# Exploring a nanobody against a bacterial protein-tyrosine-phosphatase

Target, a bacterial protein-tyrosine-phosphatase: MKILMVCLGNICRSPLAEGIMKTKMPGNFVVDSAGTISMHEGEYPDKRAIKTAANHNIDISKQRSRPITRKDFETFDKIYCMDIDVLQDVVSKTRYEEERQKVSLFLEVLGDHENAEVPDPYWGDMSDFEKVFQLLDRGCDAIKNQISQS

Starting nanobody, numbered sequentially along the chain: EVQLVESGGGVVQPGRSLRLSCAASGFTISIYLIHWVRQAPGKGLEWIGNILHKSSTYYNPSLKSLVTISRDDSTNTLYLQMNSLRAEDTAIYYCARGAGSRRRGRRGSYDSWGKGTLVTVSS

Computed backbone of the complex, before any changes:
């Protein structure tokens, strides 16, 4: 199974989600991340995201930002968007029902409408990054359990 | 041609309920994120909520207890149920089709708009 994590810039939320999900899934799973904008294409994750992951023994430092492409809808089985604005953008890029069915809101798996969005920590500090890490960790556990039950 | 047509507005007494409709044509509403937004006199756009392509609904926290969004795919129609209406709910109400990665409170987040339906809450 191939899983894509998507946020706006692919430097904070989705690199963390990719790193976390890789630690929870078998080695035959492919996990990747992308952004809805190209502003940071080729950049490493935000240093604060790298530090936060490292504090949890997860190395995301080799990842590079990239925009989502049409090929991603062919390649990936599941596409998880960090917030509703990202979801709107990704859904607008789909052409077929089969593609749209792959796309969902990341925290929806938790079933809590009040916590359905992963906040963007970019304008925050290290405590905001840790809160985001904890949300992503919970979401990744729930996704793992959902896939194991199907 | 993509069109969104709101209806059901009018004058309503405080404390009453009102259901707005948004008839879509030229596209299937279930394949997009569709939003309700409003603009009170002299104010900016306020995002009310949306319904996702997979039918989950999300709301502005300040309005969550007062509104319900639903969609009837067989009639290609979106609804906004509003309860316990107050004078501050007086506004033009729009349905809008989501596109791009813009903020929900900005016109650039939407690629199609209705002309709006006026709701006046007045005794």

All structures and binding outcomes here are computed predictions, not measurements.

## Ser101Arg

Q: Does the Ser101Arg variant gain or lose predicted affinity compared with the starting design?

A: Neither; predicted affinity is about the same, so the starting design remains the parent. In the binder's CDR3 loop, Ser101 hydrogen-bonds to target Asp89 through both backbone and side chain. Arginine gives up those bonds and only grazes target Asp85, suggesting that they are dispensable here.

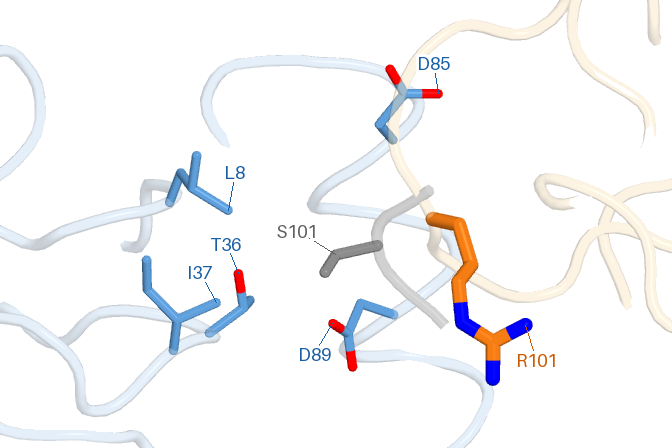
Ser101Arg near target Asp85 and Asp89, with the old side chain gray, the new one orange and target residues blue. Here and below, any dashes link polar atoms that lie close in one sampled model; the text counts only contacts that most of the models share.

## Leu33Val

Q: How does Leu33Val affect modelled binding strength?

A: Modelled strength increases greatly, and this variant becomes the parent. In CDR1, leucine rests against target Leu87, Gln88 and Val91. Valine instead meets Ile84 and Gln88 of that helical stretch, and its backbone hydrogen-bonds to Gln88. The shorter side chain may let the binder settle better, since its Leu52, His53 and Lys54 all gain contacts with a target strand, although its His35 and Tyr58 lose hydrogen bonds.

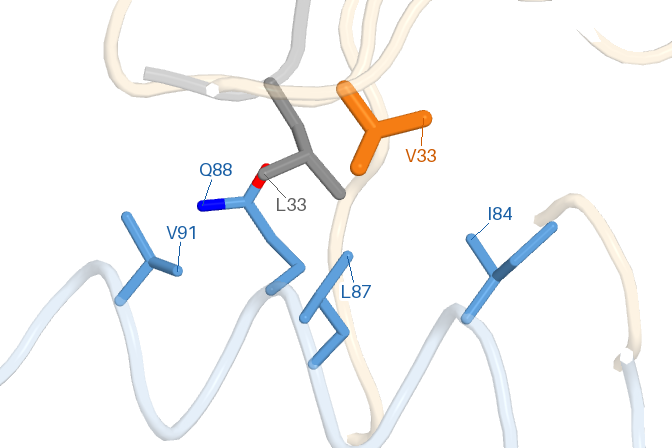
Leu33Val with target Ile84, Leu87, Gln88 and Val91.

## Ser101Phe

Q: For predicted binding, is Ser101Phe an upgrade or a downgrade?

A: A downgrade, so the parent stays. Serine's hydrogen bonds to target Asp89 give way to a backbone bond to Asp85. Arginine lost the same bonds without penalty in the earlier parent, so the rigid aromatic ring may be the problem.

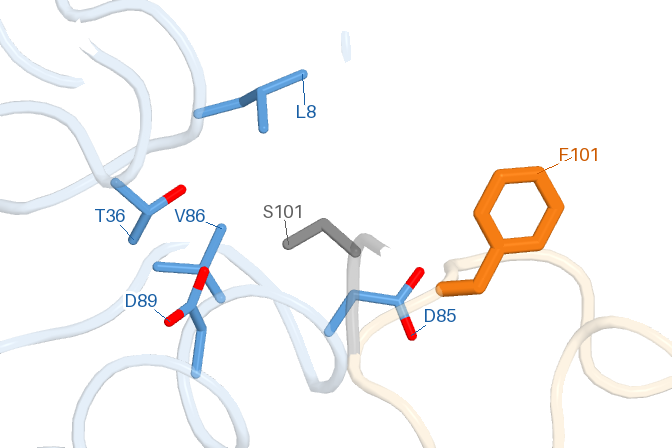
Ser101Phe with target Asp85, Val86 and Asp89.

## His53Ile + Ser101Ala

Q: Does His53Ile + Ser101Ala help or harm predicted binding?

A: It harms it badly, and the pair is dropped. In the parent's CDR2, His53 nestles among target Leu87, Val91, Arg100 and Val103 and hydrogen-bonds to the backbone of the last two. Isoleucine's side chain cannot make such bonds, nor can alanine's replace serine's bond to target Asp89. The variant cannot be placed reliably on the target, and neither mutation can be blamed alone.

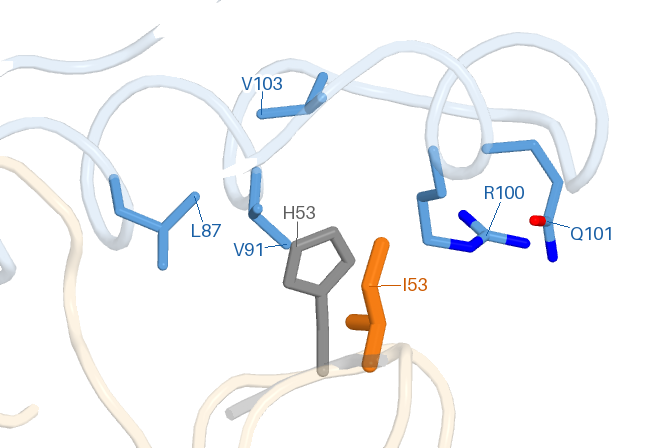
His53Ile with target Leu87, Val91, Arg100 and Val103.

## Leu52Tyr + Gly100Arg

Q: Does the Leu52Tyr + Gly100Arg variant gain or lose affinity?

A: It loses a great deal of predicted affinity and is set aside. Tyrosine keeps leucine's contacts with target Leu87 and Leu105 and adds Glu108. Where glycine only skimmed the surface, arginine leans on target Gln88 and hydrogen-bonds to Ser92. However, binder Val33 and Lys54 lose bonds to target Gln88 and Ser104, respectively, so the added bulk may disturb the existing fit.

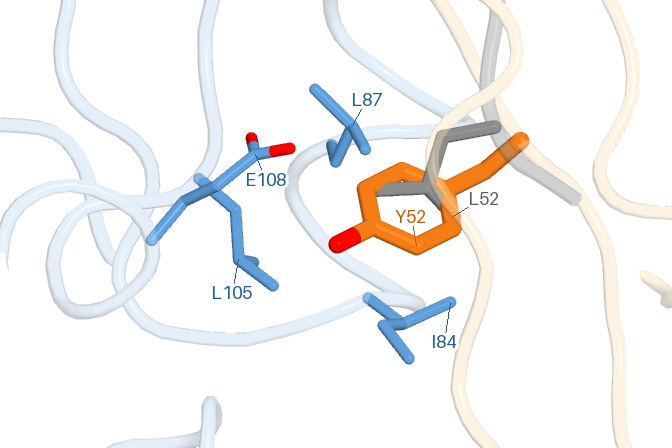
Leu52Tyr with target Leu87, Leu105 and Glu108.

## Gly98Ser + Arg107His

Q: What is the impact of Gly98Ser + Arg107His on binding strength?

A: Predicted strength increases, and both CDR3 mutations join the parent. Serine sits against target Gln88, which glycine hardly reached. Binder Ile31 also gains a backbone bond to that glutamine, and binder Leu52 now meets target Ile84. Binder position 107 has no lasting target contact before or after. Serine offers the more visible explanation, but no variant separates the two.

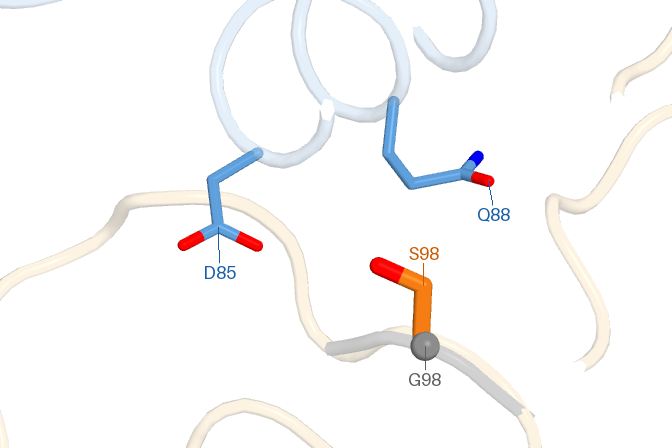
Gly98Ser with target Asp85 and Gln88.

## Val33Leu

Q: Is Val33Leu an upgrade or a downgrade for modelled binding?

A: A large downgrade, so valine stays. Leucine keeps the contact with target Ile84 and the backbone bond to Gln88, and adds packing against Leu87 and Gln88. Binder Leu52, though, loses touch with target Ile84. Valine now wins in two different backgrounds, which suggests that this spot suits the smaller side chain.

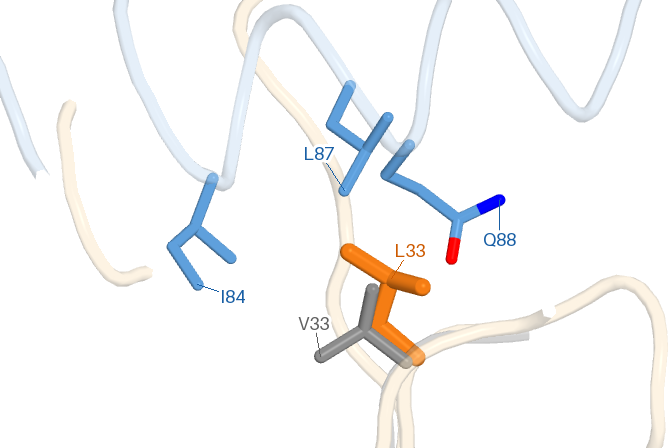
Val33Leu with target Ile84, Leu87 and Gln88.

## Ser56Leu + Ser98Asp

Q: Is Ser56Leu + Ser98Asp expected to help or harm binding?

A: To harm it severely, and the parent is kept. Leucine touches target Glu108 but cannot hydrogen-bond to it as serine did. Aspartate replaces serine's packing against target Gln88 with a negative charge near target Asp85, where repulsion is likely. Binder Thr57 and Tyr59 also lose their backbone bonds to target His113. Either mutation could account for the decline.

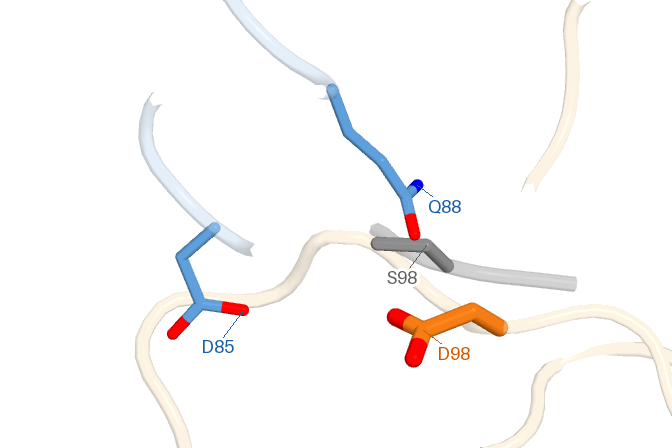
Ser98Asp with target Asp85 and Gln88.

## Gly100His

Q: Does the Gly100His variant gain or lose affinity relative to the parent?

A: It loses predicted affinity and is not kept. Glycine lies lightly over target Asp85, Gln88 and Asp89, while histidine only brushes Asp89. Neighboring binder Ser101 loses its bonds to that aspartate, and CDR3 arginines find new partners. Glycine's small size or flexibility may help the loop sit against the helix.

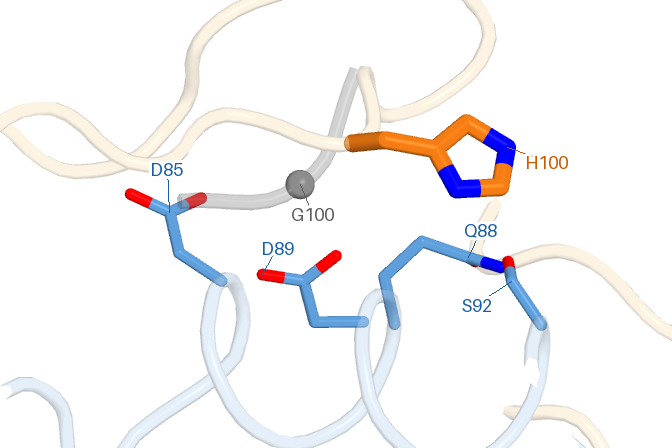
Gly100His with target Asp85, Gln88 and Asp89.

## Val33Leu + Lys54Arg

Q: What does Val33Leu + Lys54Arg do to binding strength?

A: Computed strength decreases sharply, and the parent stands. Binder Lys54 hydrogen-bonds to target Ser104 and the backbones of Gln101 and Val103, whereas arginine retains only the Gln101 bond. Leucine again adds contact with target Leu87 and Gln88. Because Val33Leu is already very costly alone, arginine's share is unclear, but it provides no rescue.

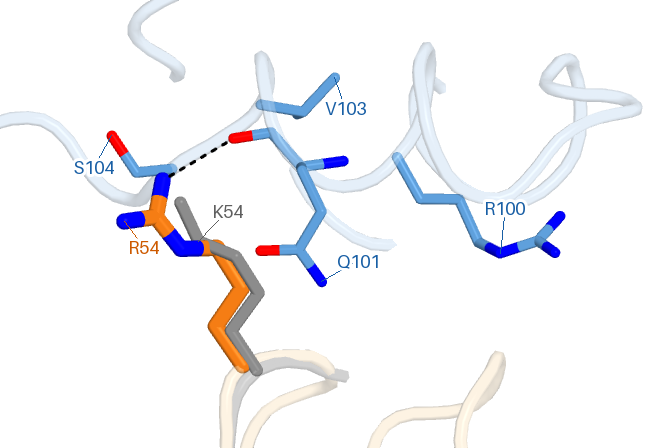
Lys54Arg with target Gln101, Val103 and Ser104.

## Tyr32Ser + Tyr58Arg

Q: For predicted binding, is Tyr32Ser + Tyr58Arg an upgrade or a downgrade?

A: A steep downgrade, so neither mutation is retained. Serine scarcely reaches target Gln88, against which binder Tyr32 rested. Binder Tyr58 lay across target Leu105, His113 and Ala116; arginine keeps only Ala116 and adds Glu108. The binder's backbone bonds to target His113 disappear too. Losing either ring's broad surface could explain the result.

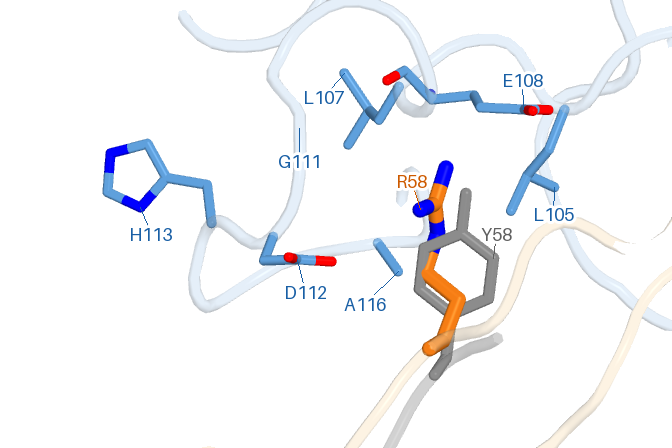
Tyr58Arg with target Leu105, Glu108, His113 and Ala116.

## Ser109Thr

Q: Does Ser109Thr help or harm modelled binding?

A: Neither, really, and the parent is unchanged. At this CDR3 position, serine and threonine both make only glancing contact with target Asp85, so the extra methyl group probably has little to act on.

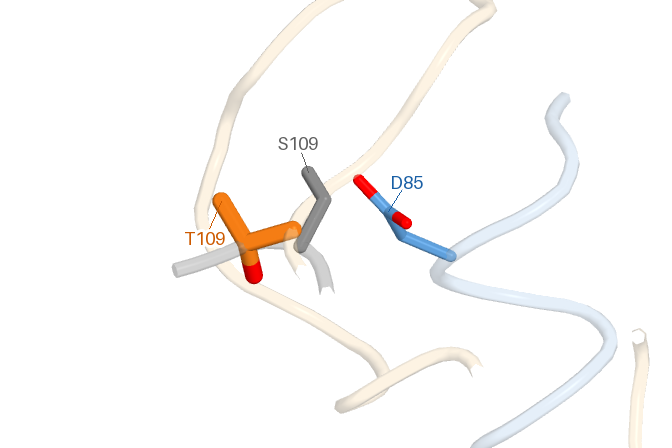
Ser109Thr with target Asp85.

## Tyr59Gln

Q: Does the Tyr59Gln variant gain or lose affinity?

A: Neither; predicted affinity is essentially conserved, and tyrosine stays. This CDR2 residue pairs with target His113 backbone to backbone. Glutamine preserves that hydrogen bond, which likely explains why the side chain matters little.

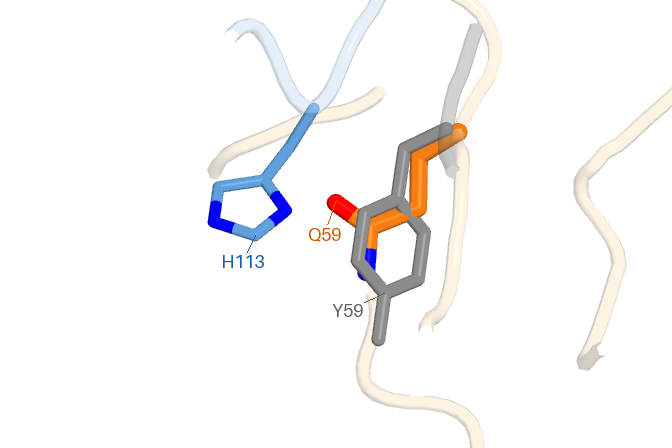
Tyr59Gln with target His113.

## Tyr58Phe + Ser101Gly

Q: How does Tyr58Phe + Ser101Gly affect binding strength?

A: Predicted strength is about the same, so the parent remains. Phenylalanine keeps tyrosine's contacts with target Leu105, His113 and Ala116 and adds Glu108. Glycine loses serine's side-chain bond to target Asp89 but keeps the backbone one. Neither hydroxyl appears essential, although opposing effects could be cancelling.

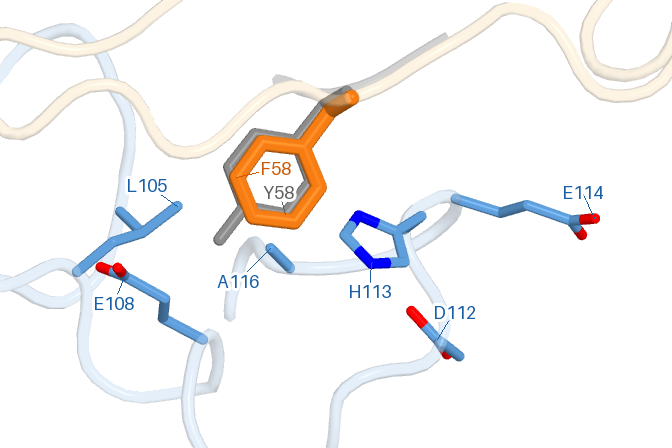
Tyr58Phe with target Leu105, Glu108, His113 and Ala116.

## Ser56Tyr + Thr57Asn

Q: Is Ser56Tyr + Thr57Asn an upgrade or a downgrade for computed binding?

A: A major downgrade, and the pair is discarded. Like serine, tyrosine hydrogen-bonds to target Glu108, and it also reaches Leu87 and Leu105. Asparagine loses threonine's backbone bond to target His113. The binder shifts, and its Tyr32 and Val33 lose their original hold on the target helix. The local gains seem to come at the expense of the overall fit.

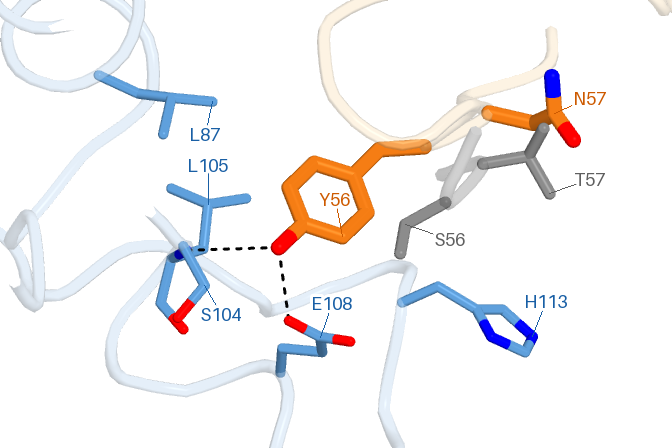
Ser56Tyr + Thr57Asn with target Leu87, Leu105, Glu108 and His113.

## Leu52Ile + Gly100Tyr

Q: Does Leu52Ile + Gly100Tyr help or harm predicted binding?

A: It harms it greatly, so the parent is retained. Binder Leu52 had bridged target Ile84, Leu87 and Leu105, while binder Gly100 skimmed the helix. No dependable bound arrangement emerges, so new contacts cannot explain the loss. Bulk at position 100 is a suspect, given Gly100His, but isoleucine's different branching may also matter.

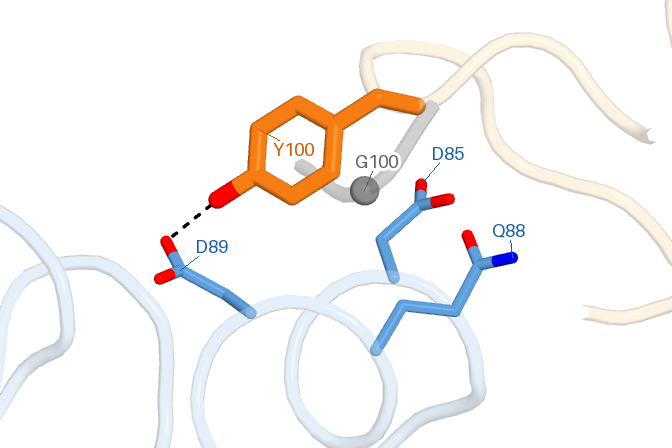
Gly100Tyr with target Asp85, Gln88 and Asp89.

## Ile31Asn + Ser101Tyr

Q: Does the Ile31Asn + Ser101Tyr variant gain or lose affinity?

A: It loses predicted affinity and is not adopted. Asparagine keeps isoleucine's contacts with target Gln88 and Arg100 and adds a hydrogen bond to Arg100. Tyrosine touches target Leu8 and keeps the backbone bond to Asp89, but lacks serine's side-chain bond. The result echoes Ser101Phe, hinting that aromatic rings fit poorly there, though asparagine may contribute.

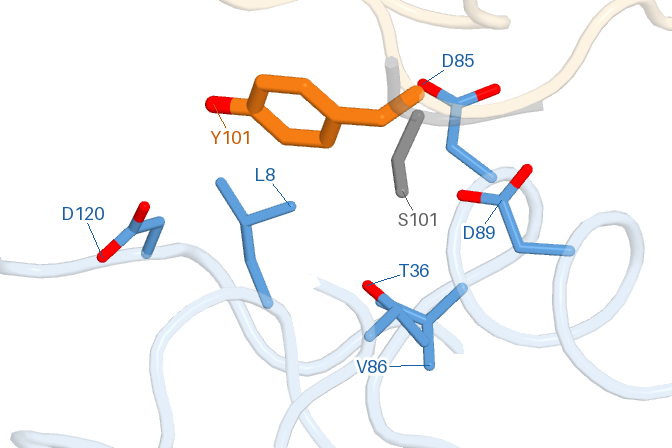
Ser101Tyr with target Leu8, Asp85 and Asp89.

## The final design and what the target wants

The best design carries Leu33Val + Gly98Ser + Arg107His. It is predicted to bind far better than the starting nanobody, with moderate confidence in the modelled interface.

Final sequence: EVQLVESGGGVVQPGRSLRLSCAASGFTISIYVIHWVRQAPGKGLEWIGNILHKSSTYYNPSLKSLVTISRDDSTNTLYLQMNSLRAEDTAIYYCARSAGSRRRGRHGSYDSWGKGTLVTVSS

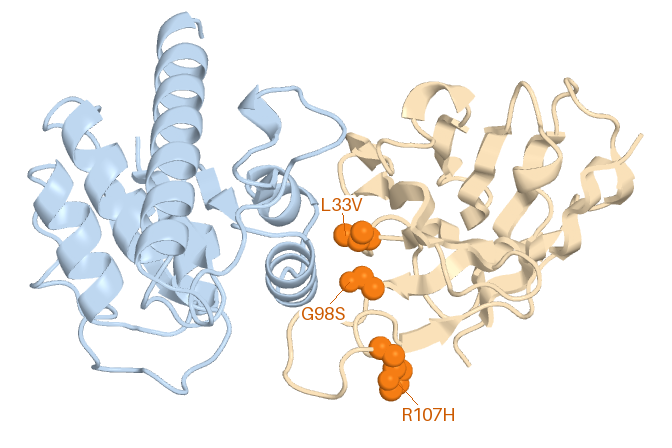
The final complex, with the target pale blue, the binder pale orange and the side chains of Leu33Val + Gly98Ser + Arg107His as orange spheres.

The predictions favor a close fit around the target helix bearing Ile84, Leu87 and Gln88. Binder positions 31 and 33 hydrogen-bond to Gln88 through their backbones, while Tyr32 and Ser98 of the binder press against it. The clearest preferences, each tested alone, are compact valine over leucine at binder position 33 and glycine over histidine at 100.

CDR2 carries much of the remaining interface, though the evidence comes mostly from paired mutations. The favored design has hydrophobic Leu52, hydrogen-bonding His53 and Lys54 facing the target backbone, small polar Ser56 beside target Glu108, and an aromatic ring at 58. The backbones of binder positions 57 and 59 hold target His113, and framework Lys64 forms a salt bridge with target Glu114. The binder tolerates glutamine at 59, threonine at 109, and arginine or glycine at 101 in the backgrounds tried.

The predictions argue against bulky side chains at binder position 100 and aromatic rings at 101 and, less certainly, against bulk at 56 or a negative charge near target Asp85. Larger side chains often add contacts here while the design as a whole fares worse, so judge each new contact alongside what it displaces.